The target is the bacterial molybdopterin synthase sulfur carrier subunit.

Target sequence: MKIKVKGYFNFKEAFRNLGISEIEMAGGTVIGLFDDLFDRFGEEVTDLIYDSRTNRVRGDIRILLNGRHIVHLPKGLDTELKEGDEVALFPPVAGG

Starting antibody Fv, numbered sequentially along each chain: VH: QVQLQESGAEVMKPGASVKISCKATGYTFTKRNMEWMKQRPGGGLEYIGEINPKDGSTYYNEKFKGKATFTADTSSNTAYMQLSSLTSEDSAVYYCARYPLILDYWGQGTTLTVSS VL: DIELTQSPATLSVTPGDSVSLSCRASQSIGSYLHWYQQKSHEPPRLLIKYAISLASGIPSRFSGSGSGTDFTLSINSVETEDFGMYFCGQNRPRTITFGGGTKLEIK

Predicted complex (target, then binder):
């Protein structure tokens, strides 16, 4: 299945430089997509999304699935992705 | 390509200490946490804990507090686990594995035998 | 700590058979369940990440399903190279835990 991945602000520049816009996956969740990005695109993507202090996705970034923030989804990061879904990432607001 | 190379097998006496190494290549050592696992013969895997090589911070499974101590040497890209006050219960294969979100690359394992 | 209970403990099959292995968590872990294969004298090898996603380089005869507390690893048409131990592992909380394993052996 094909997932659209869109970065804003400094994520936009990083994703453009790495050629990230659409990801082919065998299936998975939002968190599984991030792990796949880390595996395929290495440290530059990992540094944008992963927090080694907590061993989790950064809590200070915003993640939207089809325009809706994952905190408003029943399963959050565990939400299953479907063909043509769009995942958008925003950096933290200043101070972050 | 990512590789984790552990130190060789050890035979130790009860009461001694041992230091197992895990040398990382193929990625930036300070950007990923290093995890440690124990596997006794015929048994399942047990999580010991982790080290963040960038700042040296550690997290230990409660079962291994006082038994295991983690360090990392960023100049040699090597993580270390010291096991103290060895008993026969410490006889096992010990693995290092790389994080982030999952354990994606594992060392080859270090066999520790503790016998009198 | 989250306990992972794997069943069956041993599964004896002939190459070509299709099989399913079960892993049950003591409380919900969402999709934070991973499957590993371990052959004799080797480290574990990641097969399935986040319950359903195939890891890089893993044959498509392997698949995962489930979420929350009940998870399944399926092998469609077992090959001789598939015999060995299979573990589930979870990393929802900071303390990682593993199931006791299922041994897949030749009948």
């Amino acid at each position: 299945m094909k997932i659209k991945v869109k970065g804003y602000f400094n994520f936009k520049e990083a994703f453009r430089n790495l050629g990230i816009s659409e990801i082919e996956m065998a299936g998975g969740t939002v968190i599984g997509l991030f792990d796949d990005l880390f595996d395929r695109f290495g440290e530059e993507v990992t540094d944008l999304i992963y927090d080694s202090r907590t061993n989790r996705v950064r809590g200070d970034i915003r993640i939207l699935l089809n325009g809706r923030h994952i905190v408003h989804l029943p399963k959050g990061l565990d939400t299953e992705l479907k063909e043509g879904d769009e995942v958008a990432l925003f950096p933290p607001v200043a101070g972050g | 390509q990512v590789q984790l190379q552990e130190s060789g097998a050890e035979v130790m006496k009860p009461g001694a200490s041992v230091k197992i190494s895990c040398k990382a290549t193929g990625y930036t050592f300070t950007k990923r946490n290093m995890e440690w696992m124990k596997q006794r013969p015929g048994g399942g895997l047990e999580y010991i804990g982790e080290i963040n090589p960038k700042d040296g911070s550690t997290y230990y499974n409660e079962k291994f507090k006082g038994k295991a101590t983690f360090t990392a040497d960023t100049s040699s890209n090597t993580a270390y686990m010291q096991l103290s006050s060895l008993t026969s219960e410490d006889s096992a294969v010990y693995y290092c594995a790389r994080y982030p979100l999952i354990l994606d690359y594992w060392g080859q394992g270090t066999t520790l035998t503790v016998s009198s | 700590d989250i306990e992972l209970t794997q069943s069956p403990a041993t599964l004896s099959v002939t190459p070509g058979d299709s099989v399913s292995l079960s892993c049950r968590a003591s409380q919900s872990i969402g999709s934070y369940l991973h499957w590993y294969q371990q052959k004799s004298h080797e480290p574990p090898r990641l097969l399935i990440k986040y319950a359903i996603s195939l890891a890089s380089g893993i044959p498509s005869r392997f698949s995962g399903s489930g979420s929350g507390t009940d998870f399944t690893l399926s092998i469609n048409s077992v090959e001789t190279e598939d015999f060995g131990m299979y573990f589930c592992g979870q990393n929802r909380p900071r303390t990682i835990t593993f199931g006791g394993g299922t041994k897949l052996e030749i009948k």

All structures and binding outcomes here are computed predictions, not measurements.

## Heavy 100 and 101

Q: Does tyrosine in place of heavy Pro100, with threonine in place of heavy Leu101, reduce predicted binding?

A: Yes, it reduces it. In the parent sequence, Pro100 rests against target Tyr50, and Leu101 against a patch including target Ile31, Phe38 and Tyr50. The variant cannot be placed reliably. Threonine may be too small and polar for that patch, though either edit could be responsible.

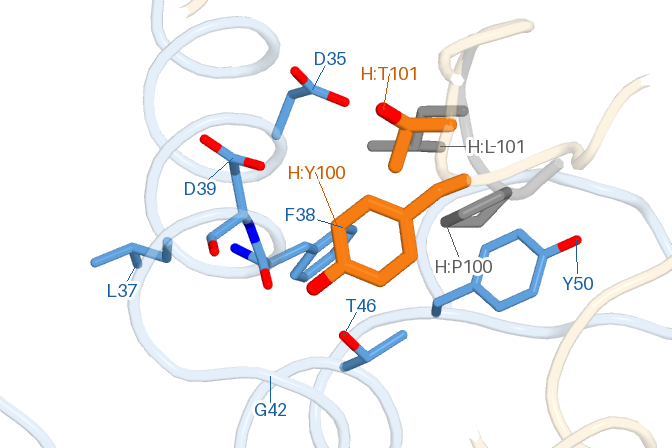
Heavy Tyr100 and Thr101 are overlaid on the parent pose near target Phe38 and Tyr50, with old side chains gray, new ones orange and target residues blue. In every panel, a dashed line is a polar contact in that particular model; some don't hold up in repeat predictions, and the text doesn't count them.

## Heavy 27 and light 94

Q: By your best estimate, does methionine in place of heavy Tyr27, with tryptophan in place of light Arg94, strengthen, weaken or preserve binding?

A: It weakens it greatly, by this estimate. Tyr27 only grazes target Glu43, as Arg94 does target Arg53 and Arg56. The variant has no dependable pose, and these marginal contacts do not explain the loss.

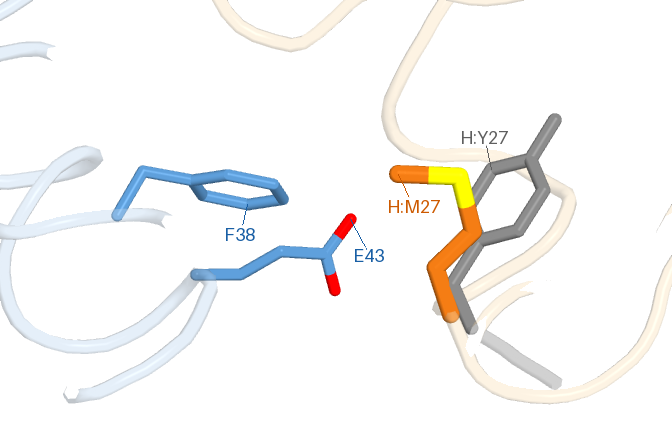
Methionine replaces heavy Tyr27 near target Phe38 and Glu43.

## Light 50 and 53

Q: Does histidine in place of light Tyr50, with methionine in place of light Ser53, hurt or help modelled binding?

A: It helps, and this variant becomes the parent sequence. His50 keeps tyrosine's contacts with target Ile31, Gly32 and Asp35. Met53 trades a hydrogen bond to the backbone of target Gly27 for packing against target Met25, Gly28 and Gly32. Nearby, light Lys49 switches a salt bridge from target Asp36 to Asp39. Added nonpolar contact may contribute, but the edits are not separated.

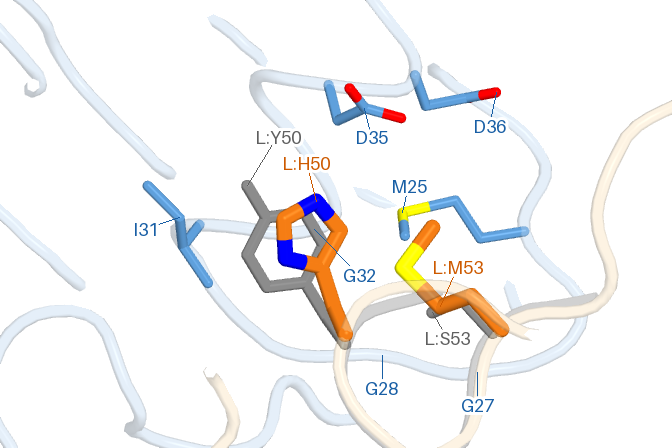
The new light His50 and Met53 appear with target Met25, Gly32 and Asp35.

## Light 49 and 94

Q: With arginine in place of light Lys49 and histidine in place of light Arg94, does the variant gain or lose predicted affinity?

A: It loses a great deal. Lys49 forms salt bridges with target Asp35 and Asp39, while Arg94 now hydrogen-bonds to the backbone of target Arg53. Arginine keeps the charge but may fit poorly, or histidine may not reach. Without a reliable pose, both remain guesses.

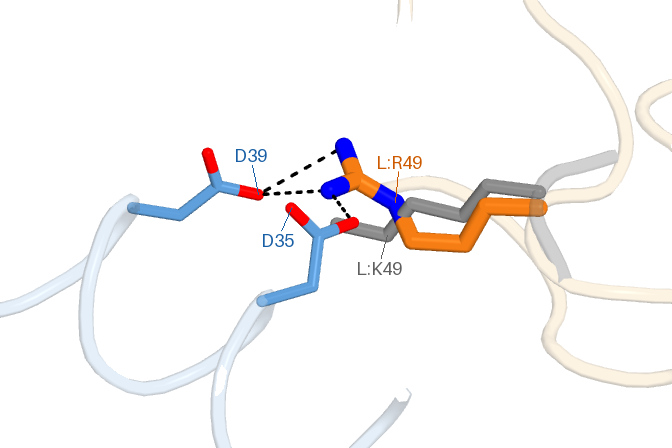
Arginine replaces light Lys49 near target Asp35 and Asp39.

## Heavy 28 and light 91

Q: True or false: phenylalanine in place of heavy Thr28, with tyrosine in place of light Asn91, is predicted to favor binding?

A: False; it is predicted to disfavor binding strongly. Thr28 hydrogen-bonds to target Glu43 through both backbone and side chain, whereas Asn91 has no lasting target contact. The variant's placement is uncertain. Losing threonine's hydroxyl could matter, as could the bulk of either ring.

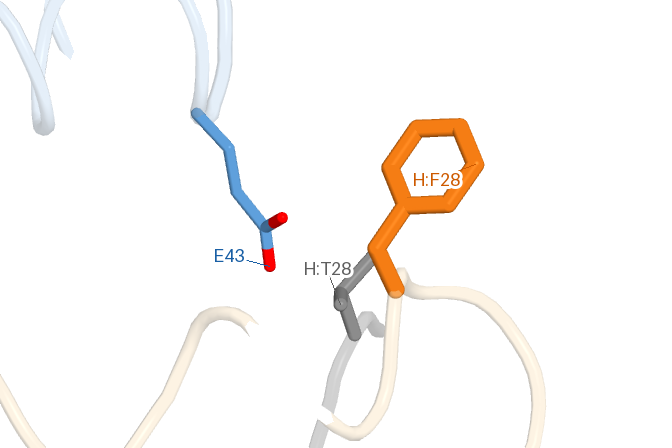
Phenylalanine replaces heavy Thr28 near target Glu43.

## Heavy 31 and light 50

Q: Is asparagine in place of heavy Lys31, with lysine in place of light His50, favorable or unfavorable for computed binding?

A: Very unfavorable. Lys31 makes a salt bridge with target Asp47 that neutral asparagine cannot form. His50 lies against target Ile31, Gly32 and Asp35, a surface that may prefer a ring. No trustworthy pose emerges to support either explanation.

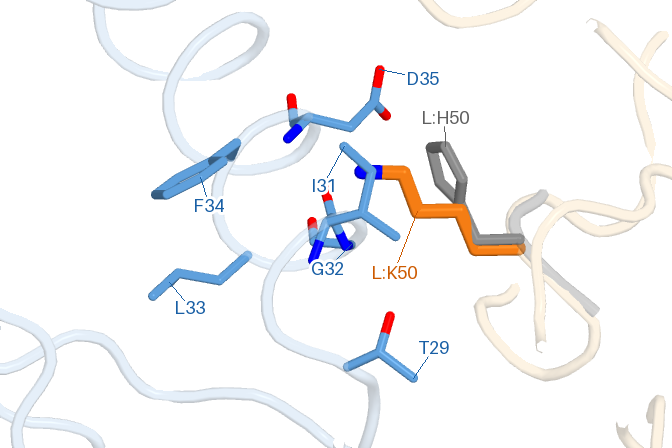
Lysine in place of light His50 is overlaid on the parent pose near target Ile31, Gly32 and Asp35.

## Heavy 102 and light 30

Q: Does arginine in place of both heavy Ile102 and light Gly30 reduce predicted binding?

A: Yes, it reduces it. Both original residues hardly reach the target. Arg102 gains salt bridges to target Asp35 and Asp39, and Arg30 to target Asp78, but light Arg92 loses its own bridge to Asp78. These acids already have partners in the parent sequence, so the added charges may simply compete.

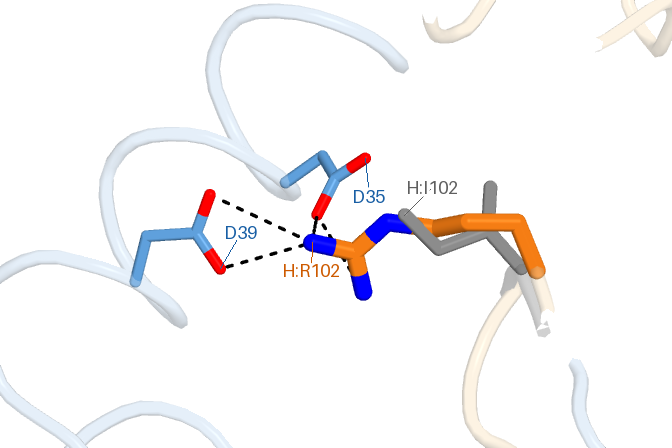
Arginine replaces heavy Ile102 near target Asp35 and Asp39.

## Heavy 50 and 101

Q: Would you estimate that isoleucine in place of both heavy Glu50 and heavy Leu101 strengthens, weakens or preserves binding?

A: It weakens it sharply, by this estimate. Glu50 hydrogen-bonds to target Asn55, which an isoleucine side chain cannot do. At 101, branching nearer the backbone might spoil the fit against target Ile31, Phe38 and Tyr50. The variant's pose is unresolved, and so is the cause.

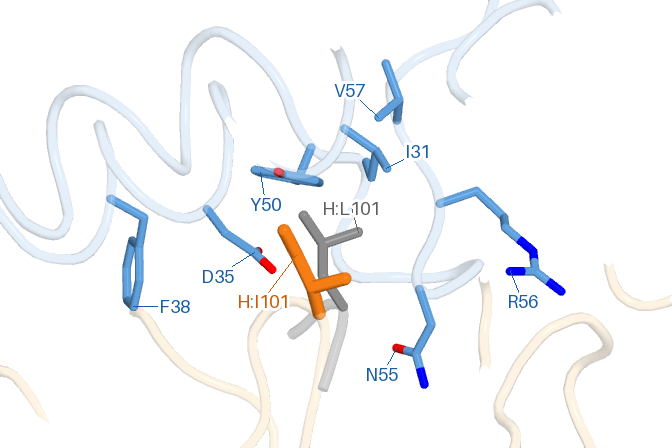
Isoleucine replaces heavy Leu101 near target Ile31, Phe38 and Tyr50.

## Heavy 28 and light 31

Q: Does tyrosine in place of heavy Thr28, with asparagine in place of light Ser31, hurt or help modelled binding?

A: It hurts badly. Thr28 hydrogen-bonds to target Glu43, and Ser31 to target Asp78. The new contacts cannot be assigned with confidence, but small hydroxyl side chains may suit these acids better than larger replacements do.

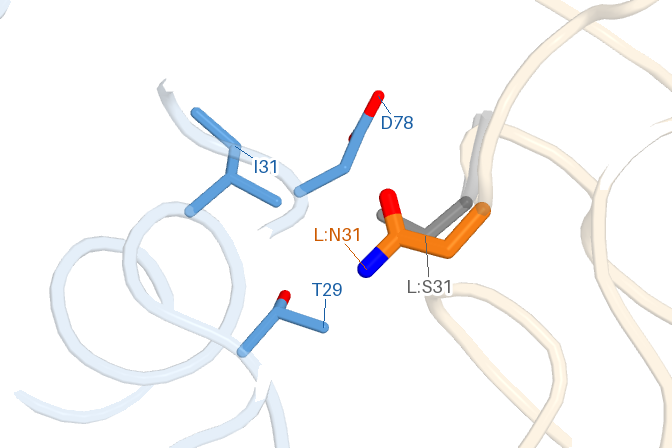
Asparagine in place of light Ser31 is overlaid on the parent pose near target Thr29 and Asp78.

## Light 53

Q: With tyrosine in place of light Met53, does the variant gain or lose predicted affinity?

A: It loses predicted affinity. Tyrosine keeps methionine's partners and adds hydrogen bonds to the backbone of target Gly27 and Gly28. Among other shifts, however, light His50 loses contact with target Gly32, and light Ile52 with target Gly28. The rigid ring may make its contacts at its neighbors' expense.

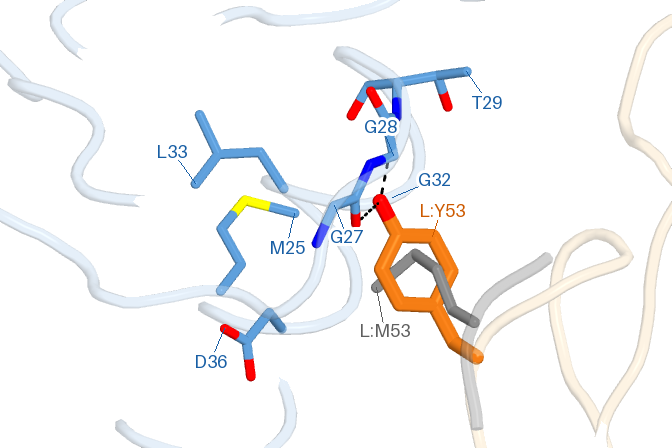
Tyrosine replaces light Met53 near target Met25, Gly27, Gly28 and Gly32.

## Heavy 99 and 101

Q: True or false: asparagine in place of heavy Tyr99, with phenylalanine in place of heavy Leu101, is expected to favor binding?

A: False; predicted binding is about the same, and the parent sequence stays. Asn99 only brushes target Tyr50 and Asn55, against which tyrosine packs. Phe101 retains leucine's contacts and adds target Val57. A loss and a gain may cancel.

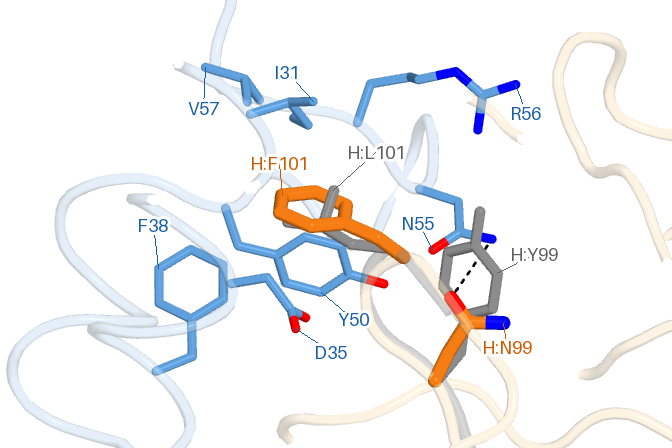
The new heavy Asn99 and Phe101 appear with target Phe38, Tyr50, Asn55 and Val57.

## Heavy 99 and light 52

Q: Is phenylalanine in place of heavy Tyr99, with leucine in place of light Ile52, favorable or unfavorable for computed binding?

A: Neither; it looks neutral and is not kept. Phe99 stays against target Asn55 but leaves target Tyr50. Position 52 shifts from target Gly28 to Glu80, and light Lys49 loses its bridge to target Asp39. The interface seems to tolerate this conservative pair.

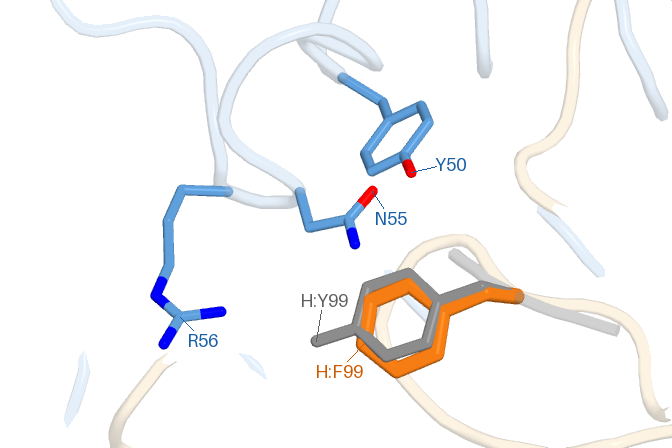
Phenylalanine replaces heavy Tyr99 near target Tyr50 and Asn55.

## Heavy 100

Q: Does leucine in place of heavy Pro100 reduce predicted binding?

A: No, it increases it greatly, and the edit joins the parent sequence. Leucine keeps proline's contacts with target Phe38 and Tyr50 and extends to target Thr46. Heavy Arg32 also meets Thr46, and light His50 gains a hydrogen bond to target Asp35. The longer nonpolar side chain probably fills this patch better, and removing proline may let the loop settle.

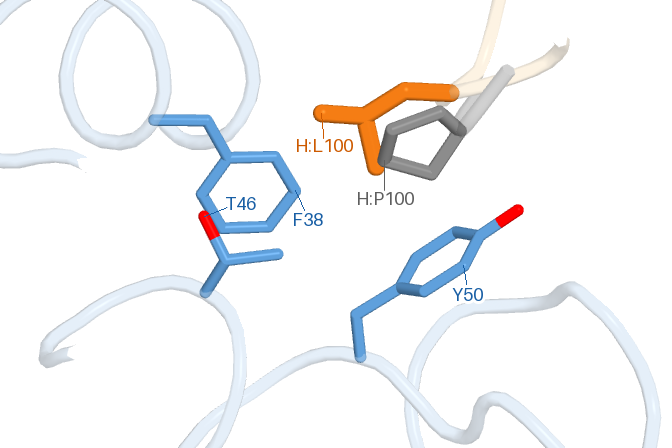
Leucine replaces heavy Pro100 near target Phe38, Thr46 and Tyr50.

## Light 31 and 53

Q: By your best estimate, does glutamine in place of light Ser31, with tyrosine in place of light Met53, strengthen, weaken or preserve binding?

A: It weakens it severely, by this estimate. Gln31 loses serine's hydrogen bond to target Asp78 and merely skims target Thr29. Tyr53 keeps target Met25, but both it and light His50 lose target Gly32. Tyr53 alone is unfavorable in an earlier variant, so both edits plausibly contribute.

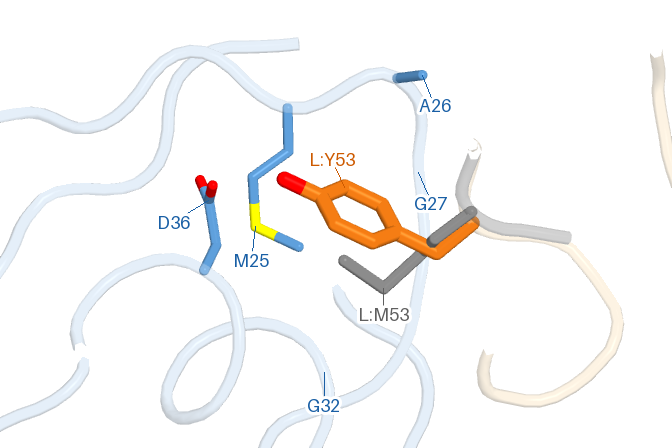
Tyrosine replaces light Met53 near target Met25 and Gly32.

## Heavy 54 and light 32

Q: Does leucine in place of heavy Lys54, with alanine in place of light Tyr32, hurt or help modelled binding?

A: It helps, and both edits are kept. Neither residue at heavy 54 touches the target consistently. Ala32 gives up tyrosine's packing against target Ile31 and Asp78, while light Ser31 gains packing against Asp78. Removing the ring may let serine sit closer, but the contacts do not clearly explain the gain.

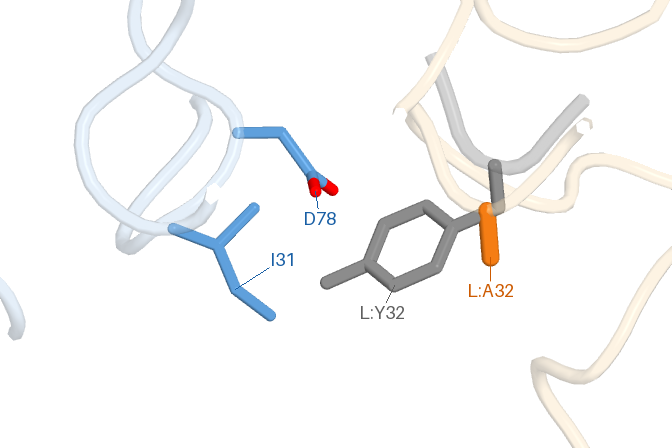
Alanine replaces light Tyr32 near target Ile31 and Asp78.

## What the target wants

The best design carries heavy Leu54 and Leu100 with light Ala32, His50 and Met53. It is predicted to bind far better than the start, with a confidently modelled interface.

Its sequence: VH: QVQLQESGAEVMKPGASVKISCKATGYTFTKRNMEWMKQRPGGGLEYIGEINPLDGSTYYNEKFKGKATFTADTSSNTAYMQLSSLTSEDSAVYYCARYLLILDYWGQGTTLTVSS VL: DIELTQSPATLSVTPGDSVSLSCRASQSIGSALHWYQQKSHEPPRLLIKHAIMLASGIPSRFSGSGSGTDFTLSINSVETEDFGMYFCGQNRPRTITFGGGTKLEIK

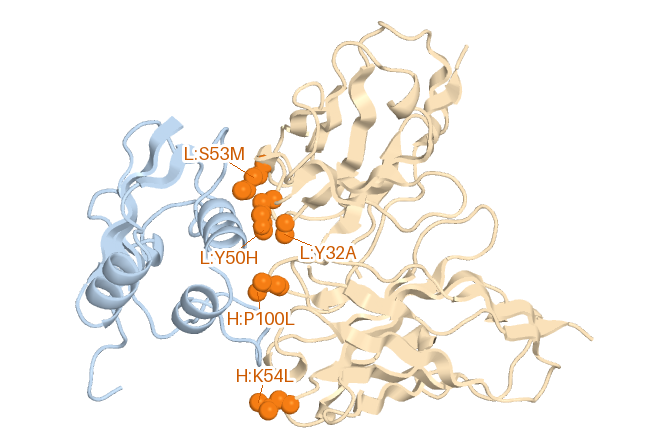
The final complex shows the target in pale blue, the binder in pale orange and the changed side chains as orange spheres.

The predictions favor sizeable nonpolar side chains at heavy 100 and 101, covering target Ile31, Phe38, Thr46 and Tyr50. Heavy Leu100 is the only gain traced to a single edit. They also favor light His50 paired with flexible Met53 over target Gly32 and Met25.

Around this core, they favor keeping the polar partners: heavy Thr28 and Lys31 for target Glu43 and Asp47, heavy Asn33 and Glu50 for target Asn55, light Lys49 for target Asp35 and Asp39, and light Ser31 and Arg92 for target Asp78.

They disfavor tyrosine at light 53. On the weaker evidence of paired edits, they also disfavor aromatic rings at heavy 28, amides at light 31, threonine or isoleucine at heavy 101, replacing light Arg94, and extra arginines beside acids that are already paired.